# Mutating a nanobody against a RelE/ParE family toxin

Our target was a RelE/ParE family toxin from a type II toxin-antitoxin system.

Target sequence: MGFFKIDPKGSTEHDLKRIDRQYIPRILEAIESLAENPFPVQSKKLKDSEASYRLRVGDYRIIYQVDQQNKTVVIYHIRHRKDAYKR

Starting nanobody: QWQLVESGGGLVQAGGSLRLSCTASGFTVSSAVMGWYRQTAGNEREWVALIGRGGLIIYADSVKGRFTISRDNAKNTVYLQMNSLKPEDTAVYYCTAYEVPPGSDYNDEYWGQGTPVTVSS

Structure prediction before any mutation:
């Protein structure tokens, strides 16, 4: 079927270095699931944005955008829930 | 029981190449998130490369463009091809596997014994 490409930005690599390594595989699995369905029912559209979403993984949030024209999910941040909405 | 055995480490001159292998038993490498970490003396293990069950690959910035992770399902083996090696790549390299149980935010983590790599200038 129509899979989306996953485009993790450099900010994502930086974020991954700061995360407890025990969460990394679950976060990677959650990111991969967005290729098949970028709009799972547990995902939430972020206020004040056209195409930004967050997906919860334990104590972390994956912040992403969906470019439907190019069939690409762009991963911008992986943030601890305490910090996810301050910026 | 899940087991991982690394091989392929050794001594190599800067600019050279090595291919590390990680053969799994007790599970199929395509059913797990697989990865490579490395550890230098006096430091914590650092992430190098990961490959997800669906084939998404992520590299640490320090190795991007020089290292390639791959998976051979027929041999139940994950590889790390290391090119353009630098003395800073000297470390013990560990293969990892992460089981993601259904309905859990936490996973079980498996490590090999490690394979040392030394890059001389």
């Amino acid at each position: 079927m129509g899979f989306f490409k996953i485009d993790p930005k450099g900010s994502t690599e930086h974020d991954l270095k700061r995360i407890d390594r025990q969460y990394i595989p679950r976060i990677l699995e959650a990111i991969e699931s967005l290729a098949e369905n970028p709009f799972p029912v547990q995902s939430k559209k972020l206020k004040d944005s056209e195409a930004s979403y967050r997906l919860r993984v334990g104590d972390y949030r994956i912040i992403y955008q969906v470019d439907q024209q190019n069939k690409t999910v762009v991963i911008y941040h992986i943030r601890h829930r305490k910090d996810a909405y301050k910026r | 029981q899940w087991q991982l055995v690394e091989s392929g480490g050794g001594l190599v001159q800067a600019g050279g190449s090595l291919r590390l292998s990680c053969t799994a038993s007790g599970f199929t490498v395509s059913s797990a998130v697989m990865g490579w970490y490395r550890q230098t003396a006096g430091n914590e293990r650092e992430w190098v490369a990961l490959i997800g069950r669906g084939g998404l690959i992520i590299y640490a910035d320090s190795v991007k463009g020089r290292f390639t992770i791959s998976r051979d399902n027929a041999k139940n083996t994950v590889y790390l091809q290391m090119n353009s090696l630098k003395p800073e790549d000297t470390a013990v390299y560990y293969c990892t596997a992460y089981e993601v149980p259904p309905g859990s935010d936490y996973n079980d983590e498996y490590w090999g014994q490690g394979t040392p790599v030394t890059v001389s200038s």

The site was a helical face of the target, running from T12 to E32, together with strand residues I6 and P8. Every structure and outcome here was computed, by predicting the complex and assessing its interface, and none was measured. Each step mutated the parent sequence, meaning the best design so far, with residues numbered sequentially along each chain.

## Step 1: T to P at position 28, L to Y at 56, Y to F at 98, P to I at 101

The binder's L56, in CDR2, lay against target I6, L28, I31 and E32, and its CDR3 residue Y98 against P25. Its T28 and P101 had no stable partners.

The variant matched the parent sequence in silico. Both new rings kept the old contacts, suggesting room for either.

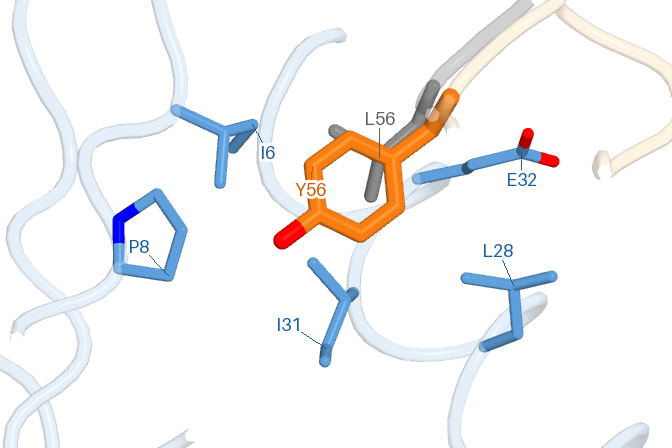
L to Y at position 56 beside target I6, L28 and I31, with the old side chain gray, the new orange and the target's residues blue. Each close-up shows one of several predicted models, with close polar atoms joined by dashes; the discussion ignores those that don't recur across predictions.

## Step 2: I to Y at position 51, N to K at 107

In CDR2, I51 grazed target L28, while CDR3's N107 brushed Q22, P25 and R26. Predicted performance hardly moved. Y51 remained peripheral, and K107 found no lasting partner.

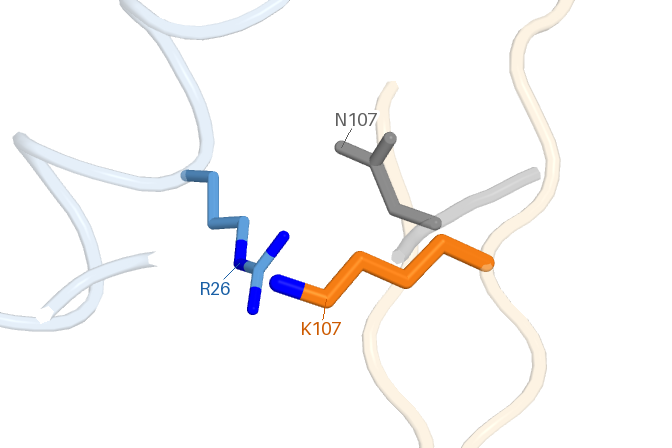
N to K at position 107 near target R26, with the old binder overlaid on the new pose.

## Step 3: V to Q at position 33, I to T at 58, V to Y at 100, D to E at 105

CDR1's V33 rested on target P25, and CDR2's I58 on L16 and L28. In CDR3, V100 was unengaged and D105 skimmed target R26.

The result was a computed tie. Q33 and Y100 hydrogen-bonded to the target's P25 backbone, but T58 loosened the packing, so gains and losses may have cancelled.

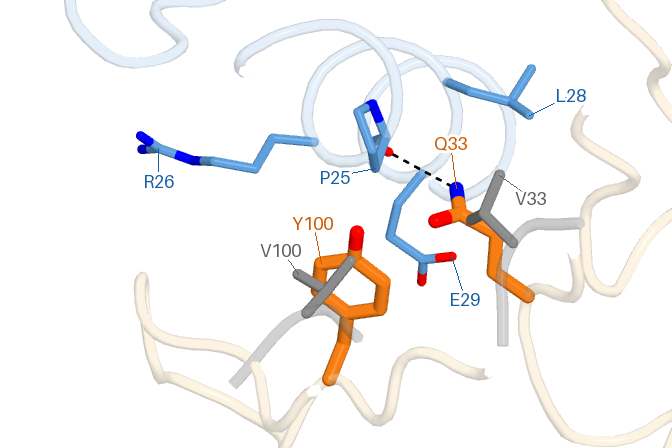
V to Q at position 33 and V to Y at 100, near target P25, R26 and E29.

## Step 4: L to Y at position 56, Y to E at 98

Binder L56 covered the target's hydrophobic patch around I6, and Y98 met P25. This pair underperformed in silico, with no reliable placement. Since Y56 had been tolerated earlier, the likelier problem was a charge beside nonpolar P25.

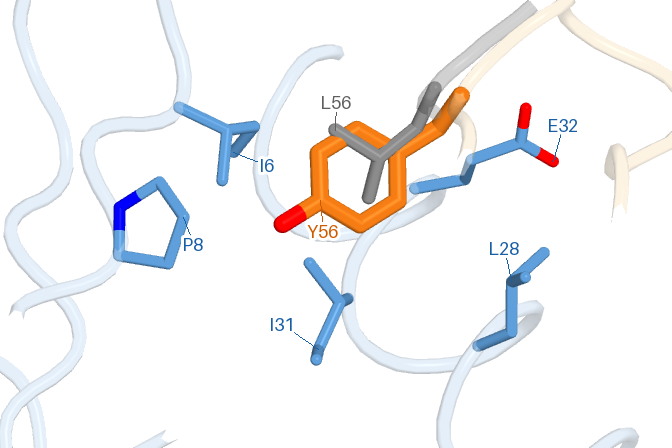
L to Y at position 56 near target I6, L28 and I31.

## Step 5: D to E at position 105, Y to T at 106

In CDR3, D105 only brushed target R26, and Y106 held no contact. The variant came out level in silico, and both replacements stayed marginal.

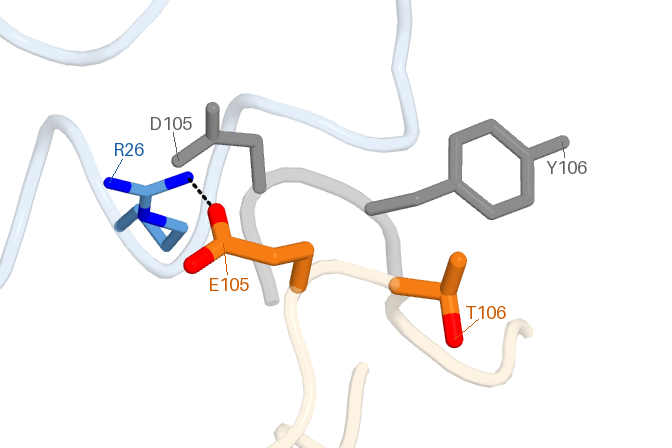
D to E at position 105 and Y to T at 106 near target R26, with the old binder overlaid on the new pose.

## Step 6: V to D at position 33, R to H at 53

Binder V33 touched target P25, while CDR2's R53 made a salt bridge with E29 and a backbone hydrogen bond with E32.

The mutations underperformed badly in silico, leaving the pose uncertain. Burying an acid or removing the bridging charge could each have contributed.

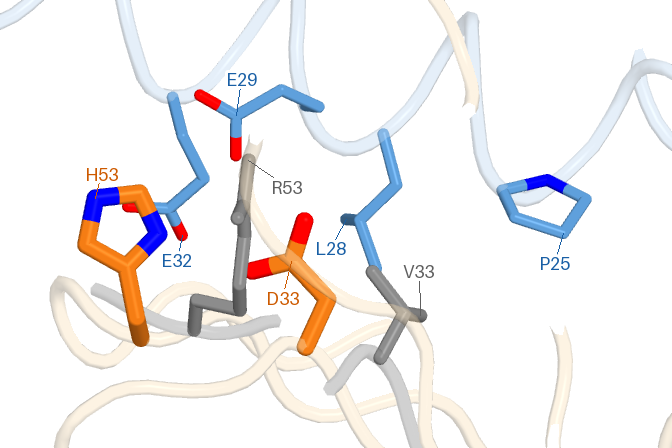
V to D at position 33 and R to H at 53, near target P25, E29 and E32.

## Step 7: L to K at position 56, Y to F at 98

Again, binder L56 lay on the target's hydrophobic patch and Y98 on P25. This variant heavily underperformed in silico and could not be placed reliably. F98 had been tolerated before, which pointed to lysine's charge among oily side chains.

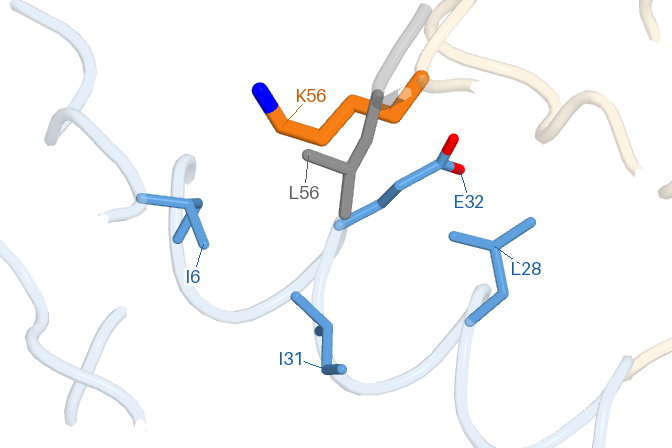
L to K at position 56 beside target I6, L28 and I31.

## Step 8: G to A at position 52, V to I at 100

CDR2's G52 scarcely reached target L28 and E32, and CDR3's V100 lacked a steady partner.

Together the mutations outperformed the parent sequence in silico and were carried forward. A52 now pressed against target L28, and I100 against P25, R26 and E29. Each added one carbon, plausibly filling a small gap.

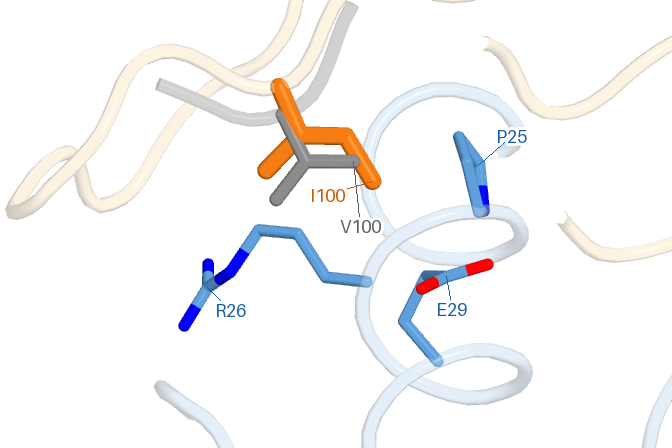
V to I at position 100 beside target P25, R26 and E29.

## Step 9: A to F at position 52, G to H at 55, I to E at 100, D to W at 105

Binder A52 and I100 held those new contacts, G55 made a backbone hydrogen bond with target E32, and D105 now paired with R26.

In silico, the set underperformed severely, without a trustworthy pose. Crowding in CDR2 was one possible cause, and an acid facing target E29 another.

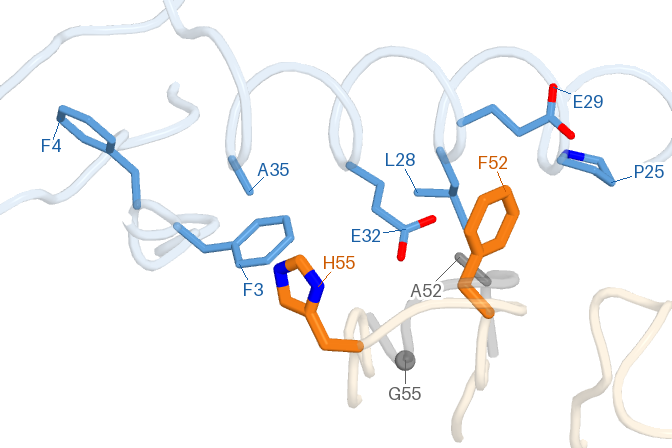
A to F at position 52 and G to H at 55, near target L28 and E32.

## Step 10: R to Y at position 53, G to I at 54

Binder R53 bridged to target E29, and G54 shared a backbone hydrogen bond with E32. The variant underperformed in silico. Y53 still touched E29 and I54 added packing on E32, but apparently this did not repay the lost salt bridge.

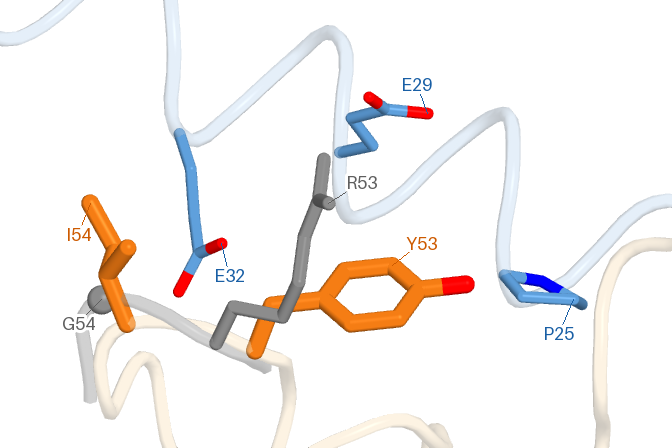
R to Y at position 53 and G to I at 54, beside target E29 and E32.

## Step 11: A to R at position 52, E to D at 109

Binder A52 sat against target L28, while CDR3's E109 formed a salt bridge with R21. The pair underperformed by a wide margin in silico, with no dependable pose. Aspartate preserved the charge, so suspicion fell on bulky arginine in a tight space.

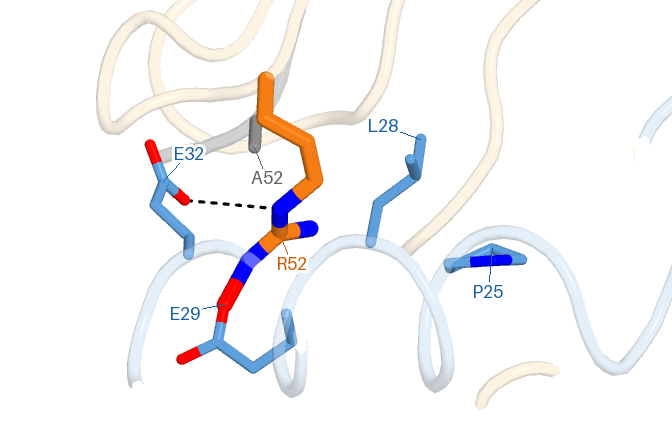
A to R at position 52 near target P25, L28 and E32.

## Step 12: A to Q at position 52, R to E at 53, G to E at 55, I to L at 58

These CDR2 residues contacted target L16, L28, E29 and E32. Their replacements greatly underperformed in silico, and the arrangement was unresolved. Two added acids near target E29 and E32 suggested repulsion, though Q52 may also have been too large.

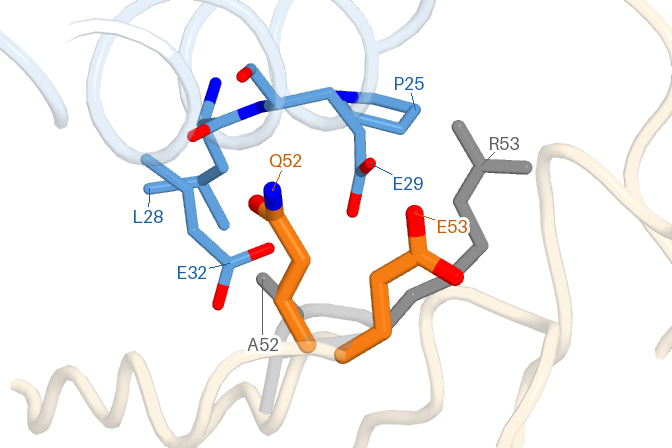
A to Q at position 52 and R to E at 53 near target L28, E29 and E32, with the variant overlaid on the earlier pose.

## Step 13: Y to N at position 98, D to P at 105

Binder Y98 leaned on target P25, and D105 held R26 through a salt bridge and a backbone hydrogen bond.

This design outperformed in silico and became the parent sequence. N98 still touched P25, P105 kept only the backbone bond, and the binder's W47 and L50 gained packing on target I24. Proline may have stiffened the loop, but the contacts gave no clear explanation.

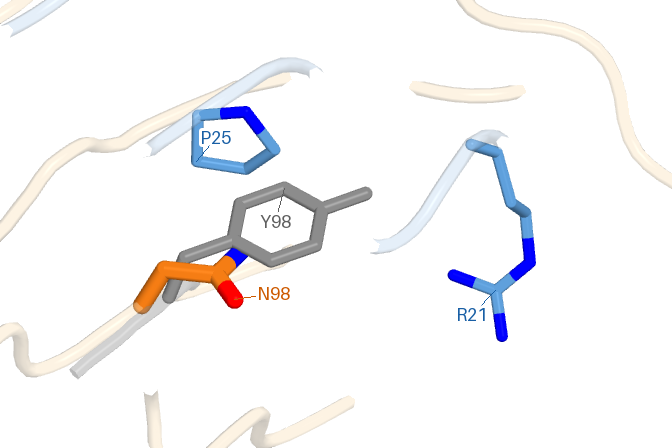
Y to N at position 98 beside target R21 and P25.

## Step 14: I to F at position 58, P to I at 101, Y to E at 106, E to D at 109

Binder I58 touched target L28, P101 and Y106 were unengaged, and E109 paired with target R21.

All four mutations were kept, because the combination outperformed in silico. F58 spread across target P8, E13, L16 and L28, D109 retained the bridge, and I101 and E106 grazed R26. The broader ring was a plausible contributor, though it was never tested alone.

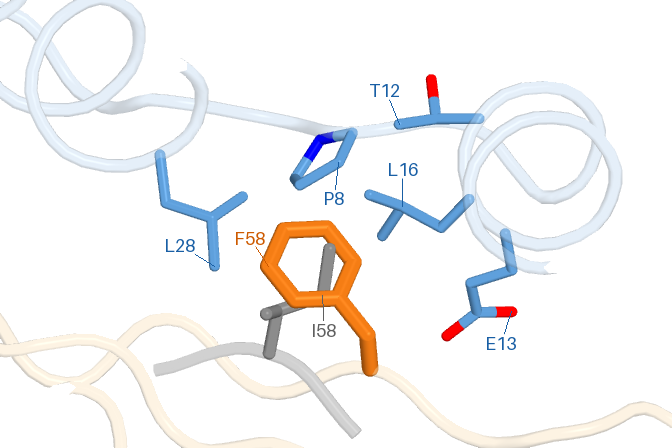
I to F at position 58 among target P8, E13, L16 and L28.

## Step 15: I to T at position 57, E to D at 106

CDR2's I57 skimmed target E13, as CDR3's E106 did R26. The prediction was essentially unchanged, and the parent sequence stayed. Both contacts remained glancing.

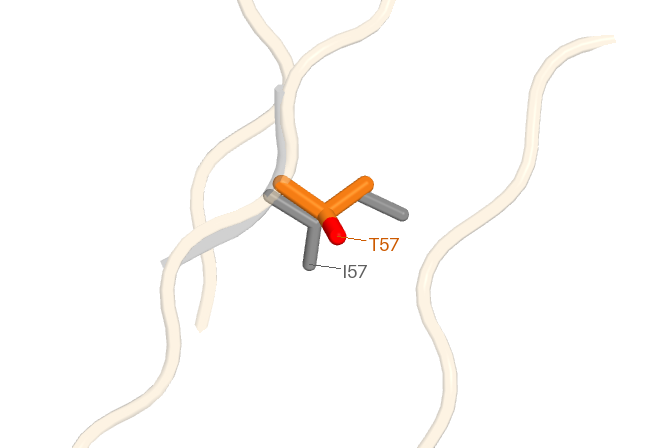
I to T at position 57, with no target residue near enough to draw.

## Step 16: R to I at position 53, N to Y at 98

Binder R53 paired with target E29, while N98 touched P25 and hydrogen-bonded to the R21 backbone.

The variant underperformed in silico. Y98 engaged both R21 and P25, but I53 merely brushed target E32. The missing salt bridge probably mattered, although restoring tyrosine may also have cost something.

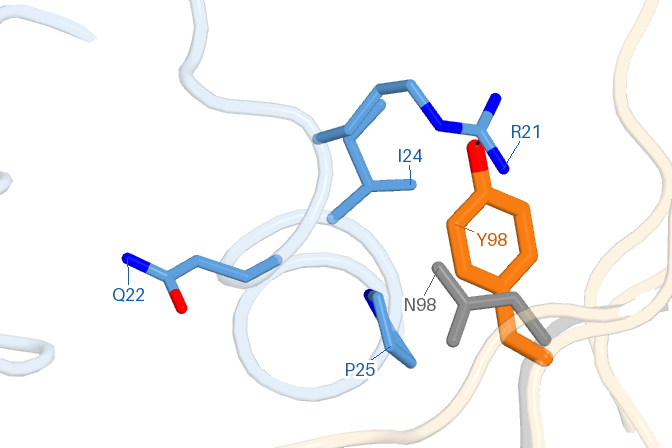
N to Y at position 98 beside target R21 and P25.

## Step 17: R to N at position 53, S to E at 104

Binder R53 bridged to target E29, and CDR3's S104 made a backbone hydrogen bond with R26. These mutations underperformed sharply in silico. E104 preserved its bond while N53 lost E29, again implicating the removal of arginine.

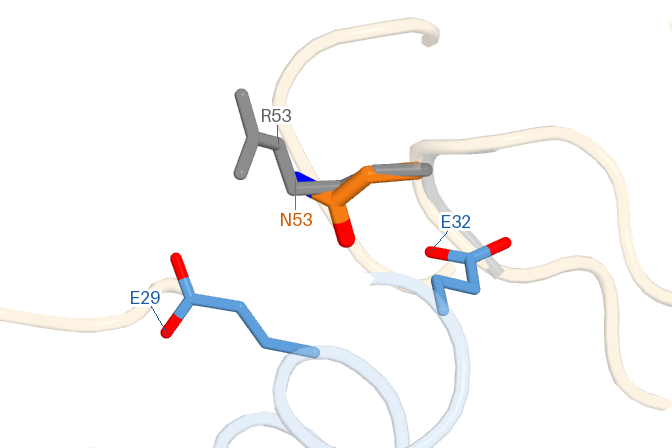
R to N at position 53 near target E29 and E32.

## The resulting design

The best design came from step 14, included the mutations of steps 8 and 13, and far outperformed the start in silico, with a confidently predicted interface.

Final sequence: QWQLVESGGGLVQAGGSLRLSCTASGFTVSSAVMGWYRQTAGNEREWVALIARGGLIFYADSVKGRFTISRDNAKNTVYLQMNSLKPEDTAVYYCTANEIIPGSPENDDYWGQGTPVTVSS

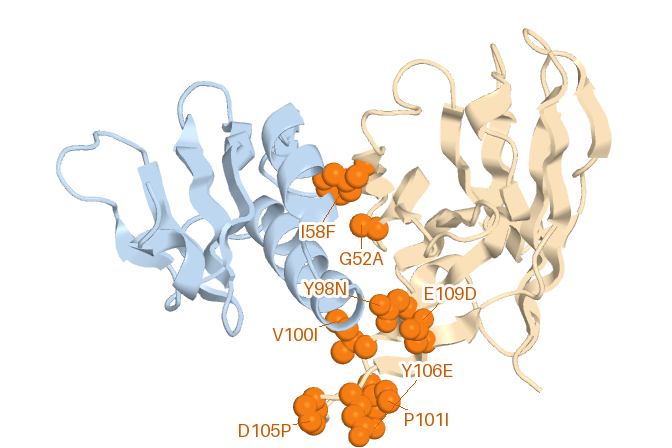
The final complex, with the target pale blue, the binder pale orange and side chains that differ from the start as orange spheres.

So what did this target want? In CDR2, the predictions favored a small alanine at 52 against target L28, arginine at 53 facing E29, and backbone hydrogen bonds from 54 through 56 to E32. They favored leucine or tyrosine at 56 and phenylalanine at 58 to cover the target's hydrophobic surface.

Around target P25, the preferred design placed the binder's V33, a neutral N98 and a hydrophobic I100, with an acid at 109 meeting target R21. Since mutations always came in groups, these preferences remained inferences. The predictions argued against bulk at 52, losing arginine at 53, lysine at 56, and acids at 33, 98 or 100.